# Nanobody mutations against a DUF2533 family protein

The target is a DUF2533 family protein from Paenibacillus thalictri.

Target sequence: MDVRQAITDHTKKMNQHLEQFVELDALREQAIEKAIASCKAGQPFTVDEINRYTQLINEHAKQGISPLRKFVSAQMVEEFASR

Starting nanobody, numbered sequentially like the target: QVQLVESGGGLVQAGDSLRLSCAASGRTRIIAAMAWFRQAPGKEREFVAAINWKDGSTYYADSVRGRFTISKDNAKNTVNLRMNSLKSEDTAIYYCAATLVGFPSFYYDEDYYLYWGQGTQVTVSS

Computed backbone of the complex, before any changes:
């Protein structure tokens, strides 16, 4: 394998890692929006789905360079819903 | 977005073999692992087998170990489940699933699979 091919392969793996993060983060944001909407409507909500994605994001960051996310509490959802 | 479509289900007799396929389409390059789950009538959905997309390592529920083989075909973006020595207990709807995280400890838990097929029925008669 020549040096040019090795650099291309490394870049492809870094891009895949970031794409996986972006999708996980988008799903987490959708779960946050859903929880906030339920809270605003006075309906029951949970943070469990949000935090399953949070856990996946943080475990994903152990395999490459990508952002971490904080776990979300029900109080944080209520705070956002009141804004 | 990833879409998954199962095929290959049907009615067979105990002791027979059957091969299920799952075709992935869309943004398939983000898939880290794929798995099969199954749900028998009146039971909760349970893990059957998983395969890591990068290194090809395989994981099995104890109830199917030695009888079922999960494999992948990178060229077709498919995952297959070869089921040998089928028993009536294997009767279920079989679902294909995909996750974006390659940690084996997550492979057994359906809550960590982000994309799901609609399922294919396998019926094993005596």
């Amino acid at each position: 394998m020549d040096v040019r091919q090795a650099i291309t392969d490394h870049t492809k793996k870094m891009n895949q890692h970031l794409e996986q993060f972006v999708e996980l983060d988008a799903l987490r944001e959708q779960a946050i929006e859903k929880a906030i909407a339920s809270c605003k409507a006075g309906q029951p909500f949970t943070v469990d789905e949000i935090n399953r994605y949070t856990q996946l994001i943080n475990e994903h960051a152990k395999q490459g360079i990508s952002p971490l996310r904080k776990f979300v509490s029900a109080q944080m959802v209520e705070e956002f819903a009141s804004r | 977005q990833v879409q998954l479509v199962e095929s290959g289900g049907g009615l067979v007799q105990a002791g027979d073999s059957l091969r299920l396929s799952c075709a992935a389409s869309g943004r398939t390059r983000i898939i880290a692992a794929m798995a099969w789950f199954r749900q028998a009538p009146g039971k909760e959905r349970e893990f059957v087998a998983a395969i890591n997309w990068k290194d090809g390592s395989t994981y099995y529920a104890d109830s199917v170990r030695g009888r079922f083989t999960i494999s992948k075909d990178n060229a077709k973006n498919t995952v297959n489940l070869r089921m040998n020595s089928l028993k009536s207990e294997d009767t279920a709807i079989y679902y294909c699933a995909a996750t974006l995280v390659g940690f084996p400890s997550f492979y057994y838990d359906e809550d960590y699979y982000l994309y799901w097929g609609q399922g294919t029925q396998v019926t094993v008669s005596s």

All structures and effects described here are computational predictions, and none has been confirmed by experiment.

## CDR1 and CDR3 along the target helices

The CDR1 mutation R27H leaves predicted binding about the same as in the starting design. Binder R27 forms a salt bridge with target E23, whereas histidine makes no consistent contact, and binder Y115 now packs against E23. The salt bridge appears dispensable on its own, and the starting design remains the running best.

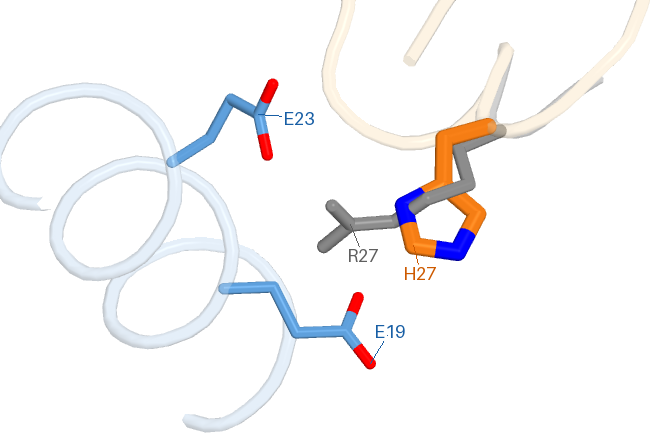
R27H near target E19 and E23, with the old side chain in gray, the new one in orange and target residues in blue. The close-ups each come from a single predicted structure, whose polar contacts are dashed; the description keeps to bonds found in a majority of the models.

With Y112I in CDR3, the modelled interaction is essentially unchanged. The tyrosine lies against target R52 and L56 and hydrogen bonds to Q55. Isoleucine keeps only the L56 contact, and binder F106 loses its own contact with L56. The tyrosine's ring and hydroxyl seem to add little overall, but the mutation is not kept.

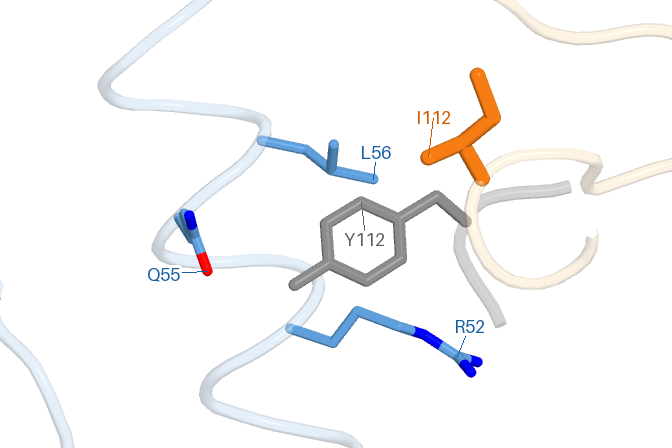
Y112I with target R52, Q55 and L56.

Together, L100N and F103Y are predicted to diminish binding. In the running best, binder L100 rests on target E23 and L24, and binder F103 on target E59, K62 and Q63. The mutant has no reliable pose, so its contacts cannot be read. Losing a hydrophobic partner for L24 is a plausible cause, though this pair does not separate the mutations.

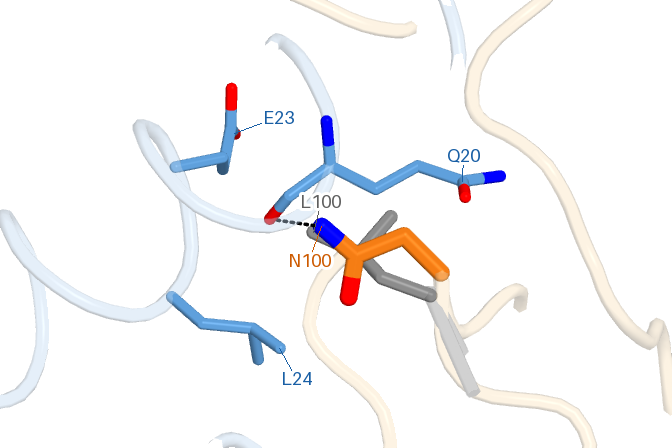
L100N with target Q20, E23 and L24.

Computed binding also goes down with R27N and R29Q. Besides the bridge from binder R27 to target E23, the running best has binder R29 packing on and pairing with target E19, with a backbone hydrogen bond to Q16. This mutant also cannot be placed with confidence. Since R27H is tolerated, the cost may come from losing R29 or from removing both positive charges opposite the glutamates.

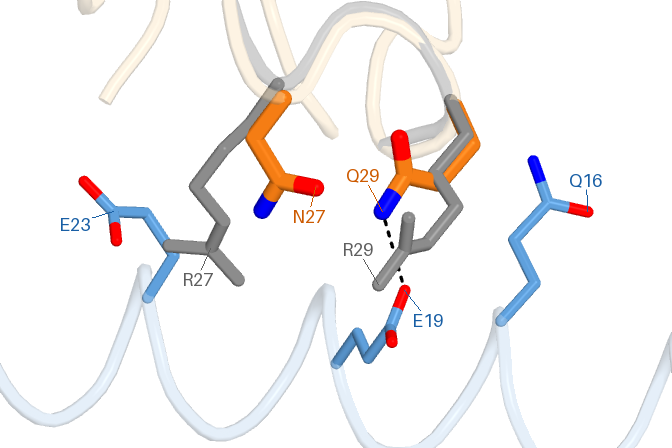
R27N and R29Q with target Q16, E19 and E23.

## CDR2 and the middle of CDR3

Combining K54N in CDR2 with F103N in CDR3 makes predicted binding much stronger. Binder K54 has no lasting target contact, and N54 only grazes target Q16. At binder position 103, the ring lying across target E59, K62 and Q63 gives way to an amide that hydrogen bonds to E59. Binder L100 also gains packing against target Q20.

A small polar group may suit this charged, polar patch better than an aromatic ring, although the gain cannot be assigned to either mutation alone. Both are carried forward in the new running best.

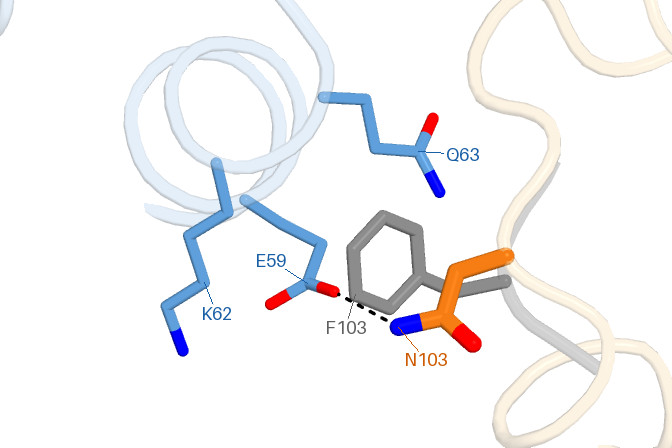
F103N with target E59, K62 and Q63.

G102S has no appreciable effect on computed binding. Glycine and serine alike only brush target Q63, so the added hydroxyl finds no evident partner. The running best keeps G102.

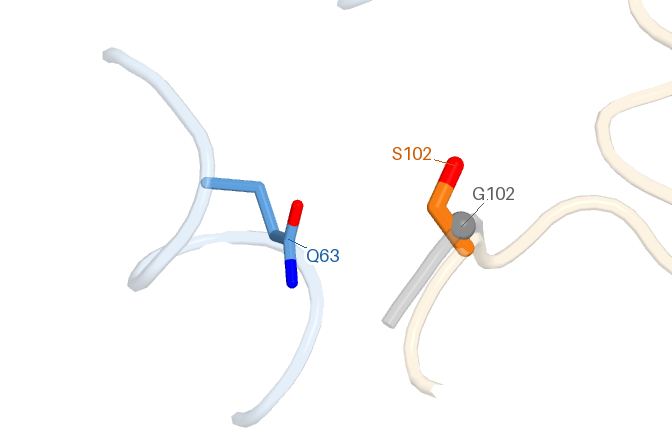
G102S with target Q63.

## CDR3 opposite target L24, R52 and L56

The modelled interaction gets weaker with L100I and Y112D. Isoleucine touches the same target residues as binder L100, namely Q20, E23 and L24. At binder position 112, aspartate trades the tyrosine's packing on target L56 for a salt bridge with R52. Either altered shape at 100 or lost hydrophobic contact at 112 could be responsible, and the new bridge does not rescue the pair.

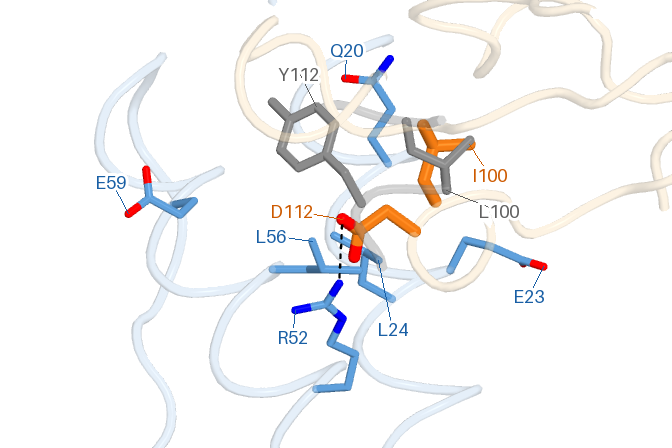
L100I and Y112D with target Q20, E23, L24, R52, L56 and E59.

Y115L is predicted to diminish binding. The tyrosine hydrogen bonds to target E23, while leucine has no group able to do so and makes no stable target contact. The loss may reflect the missing hydroxyl or the ring's support of the surrounding loop.

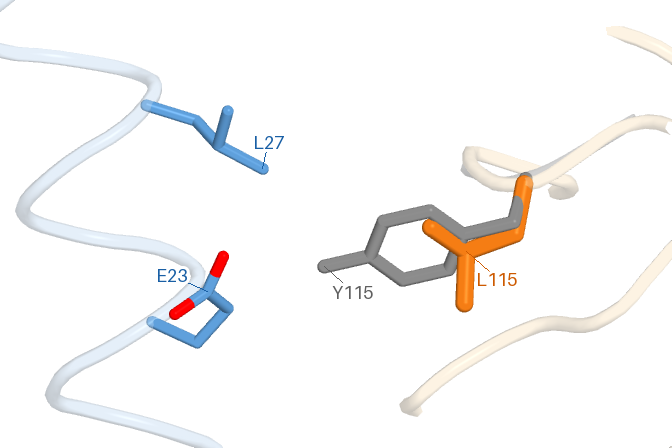
Y115L with target E23 and L27.

Predicted binding is stronger with Y112L. The tyrosine in the running best packs against target L56, which the leucine only skims, but binder D111 and Y113 each gain a backbone hydrogen bond to target R52. The benefit may therefore come from how the loop settles. Isoleucine gave no such gain in the starting design, so smaller size alone is not a sufficient explanation. Y112L joins the running best.

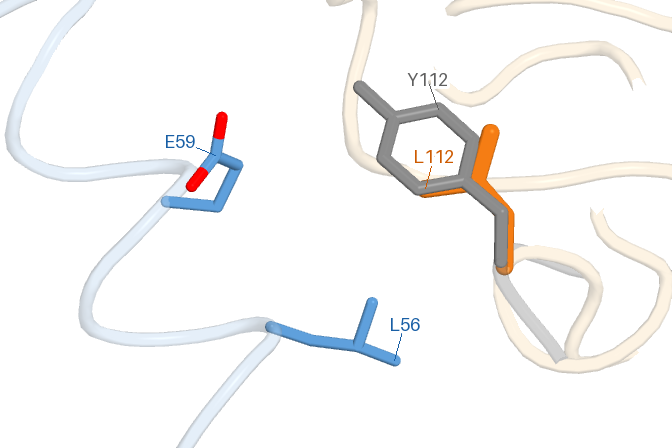
Y112L with target L56 and E59.

With L114K, computed binding goes down sharply. Binder L114 sits against target Y53 and L56, and the lysine mutant yields no trustworthy pose. A charged amine is probably a poor match for this hydrophobic surface, where it would shed water without gaining a partner.

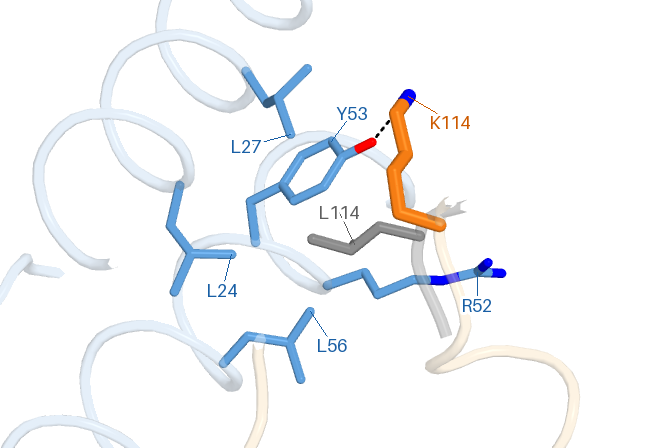
L114K with target L24, L27, R52, Y53 and L56.

## The contacts around target E59 and Q20

F106I is predicted to boost binding. Both side chains pack on target E59, and the contact changes lie elsewhere. Binder S105 gains a hydrogen bond to E59, and binder L112 now packs against target R52 and Q55. The backbone hydrogen bonds from binder D111 and Y113 to R52 disappear, as does the bond from binder Y115 to target E23.

The smaller side chain may let CDR3 seat differently along the helix, and those lost hydrogen bonds are evidently not required in this arrangement. F106I is carried into the running best.

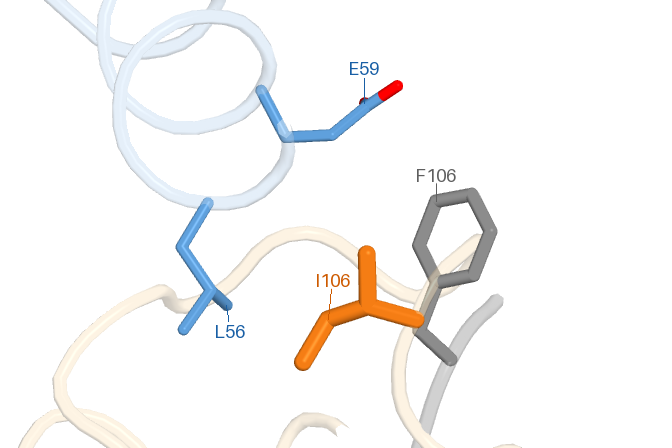
F106I with target L56 and E59.

On its own, L100N makes the modelled interaction much weaker. Leucine packs against target Q20, E23 and L24, while asparagine keeps Q20 and L24 but loses E23. Binder I30 gains packing on Q20 and binder Y115 regains its bond to E23, without making up the loss. A polar amide is likely a poor substitute for leucine beside L24, which could also explain the earlier result with L100N and F103Y.

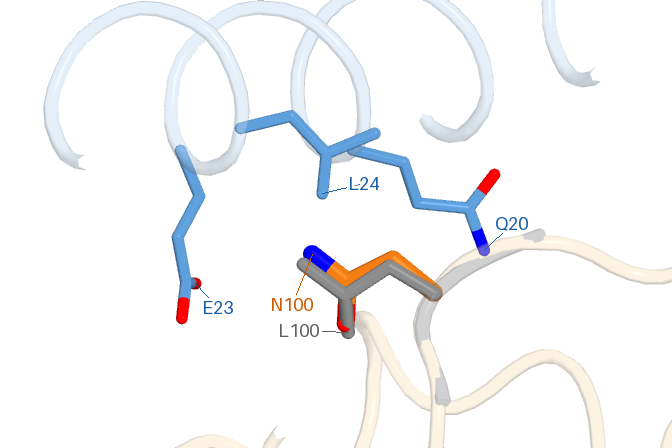
L100N with target Q20, E23 and L24.

Predicted binding is far weaker with A32D and N103D. Binder position 32 makes only marginal contact with target Q20 as either residue. At 103, aspartate replaces the hydrogen bond to target E59 with packing that brings like charges together. Binder S105 loses its bond to E59, binder R27 its salt bridge to target E19, and binder D111 its packing on target R52.

The backbone bonds to R52 and the bond from binder Y115 to target E23 return, but do not compensate. Repulsion from E59 is a likely cause, although A32D may contribute.

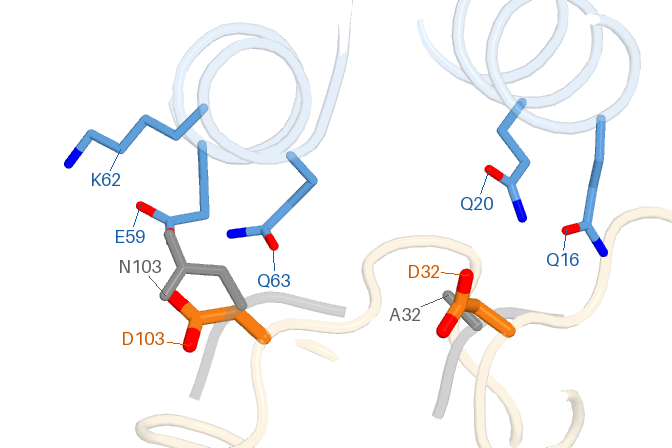
N103D and A32D with target Q16, Q20, E59, K62 and Q63.

L100H is predicted to diminish binding greatly. Of the leucine's contacts with target Q20, E23 and L24, histidine retains only L24, and binder L114 loses its packing on that same residue. A flat, polar ring seems unable to fill the site as leucine does.

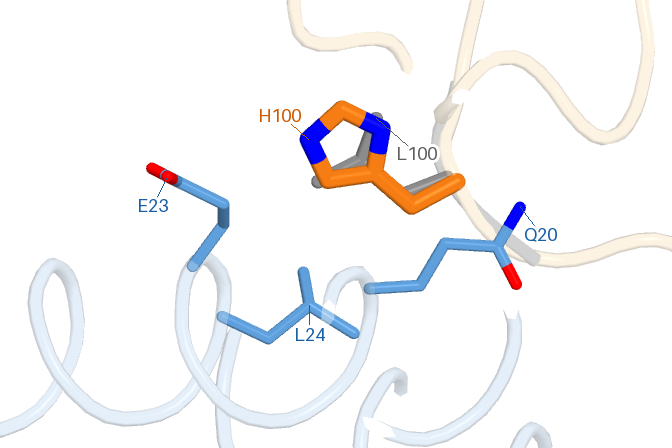
L100H with target Q20, E23 and L24.

## The interface rim and neighboring contacts

Computed binding holds about level with I31L in CDR1. Either side chain makes only glancing contact with target Q16 and Q20, which fits a peripheral position that tolerates a change in branching. Binder L114 loses contact with target L24 at no clear cost. The running best keeps I31.

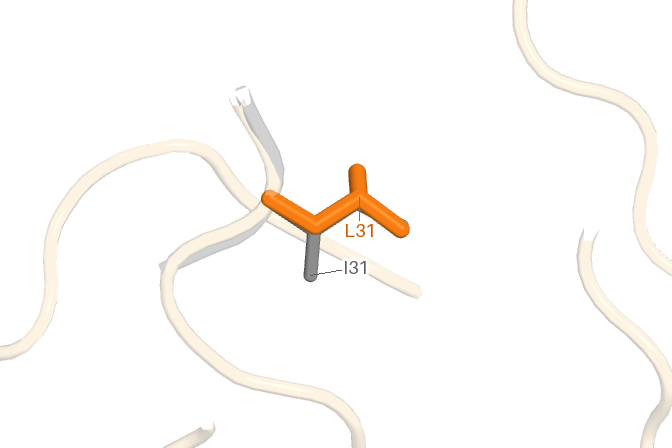
I31L, with no target residue near enough to be drawn.

G102T makes the modelled interaction weaker. Threonine gains a backbone hydrogen bond to target Q63, which glycine only brushes, and binder D111 and Y113 recover their backbone bonds to target R52. However, binder S105 loses its bond to target E59, and binder L112 its packing on target R52 and Q55. Since serine was tolerated earlier, the bulkier threonine may be shifting the loop out of its favored position.

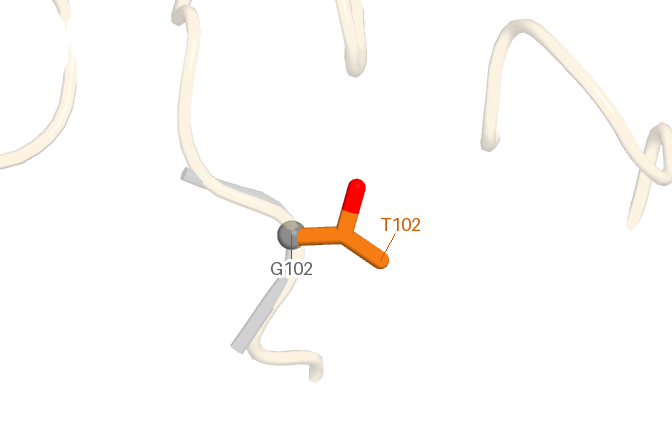
G102T, with no target residue within drawing distance.

With L100I alone, predicted binding is weaker. Isoleucine still meets target Q20, E23 and L24, but binder L114 no longer packs on L24. I31L loses that contact without a penalty, so the contacts do not fully explain the result. The site appears sensitive to leucine's shape as well as its hydrophobicity. L100I may thus account for the earlier drop with Y112D, leaving the aspartate's own effect unresolved.

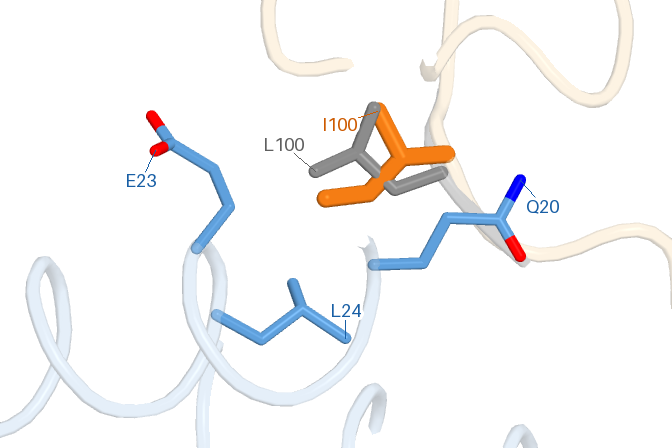
L100I with target Q20, E23 and L24.

Computed binding goes down with G102L. Leucine reaches target Q63 no better than glycine does. Binder S105 and I106 lose their contacts with target E59, and binder L112 its packing on target R52. Packing of binder I30 on target Q20 and backbone bonds from binder D111 and Y113 to R52 do not offset this. As with threonine, extra bulk seems to disturb the loop.

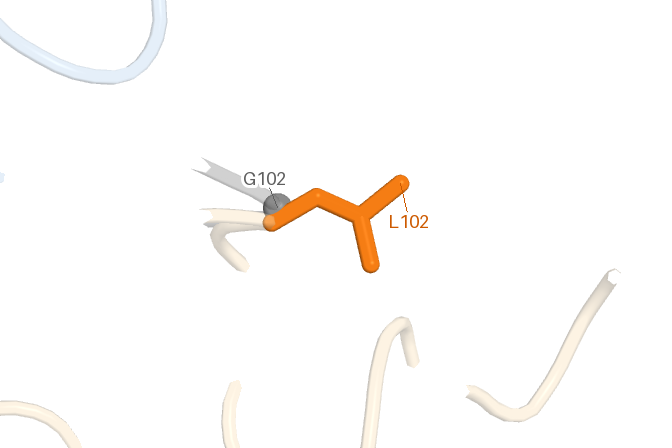
G102L, with no target residue close enough to appear.

D111E leaves the modelled interaction much as it is. Aspartate packs against target R52, and the longer glutamate keeps that contact while adding a salt bridge. Solvent exposure and the cost of ordering a flexible side chain may cancel the benefit. The running best retains D111.

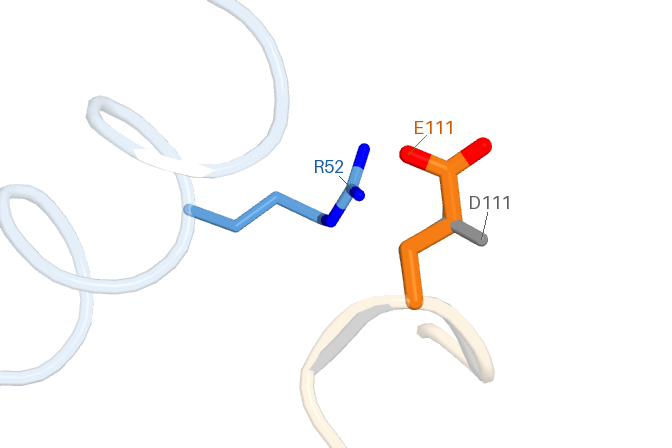
D111E with target R52.

## What the target wants from a binder

The overall best design carries K54N, F103N, F106I and Y112L. Its predicted binding is much stronger than that of the starting design, and its interface is modelled with confidence.

Final sequence: QVQLVESGGGLVQAGDSLRLSCAASGRTRIIAAMAWFRQAPGKEREFVAAINWNDGSTYYADSVRGRFTISKDNAKNTVNLRMNSLKSEDTAIYYCAATLVGNPSIYYDEDLYLYWGQGTQVTVSS

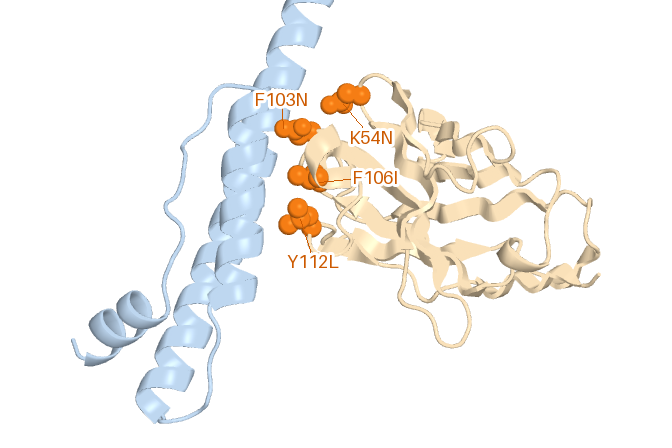
The final complex, with the target in pale blue, the binder in pale orange and side chains that differ from the start as orange spheres.

The predictions favor hydrophobic CDR3 side chains on the helical surface around target L24, Y53 and L56. Binder position 100 prefers leucine over isoleucine, and strongly over asparagine or histidine. Binder L114 covers target L24 and Y53 and should not become lysine. Binder V101, which was not varied, also packs against target L56, E59 and H60.

Along target R52 to E59, the predictions favor leucine at binder position 112 and isoleucine at 106 over the original aromatic residues. Neutral polar groups at binder N103 and S105 hydrogen bond to E59, and a negative charge there is best avoided. N103 and binder N54, which bonds to target Q16 in the final model, are supported only as a pair. Binder position 102 does best with glycine or serine, and 115 with tyrosine rather than leucine.

Opposite target E19 and E23, the predictions favor keeping positive charge in CDR1, where binder R27 and R29 form salt bridges, although R27 alone appears replaceable. Extra polar contacts are not a goal in themselves: a salt bridge to target R52 brings no predicted gain, and bulk at binder position 102 is disfavored even when it comes with new hydrogen bonds.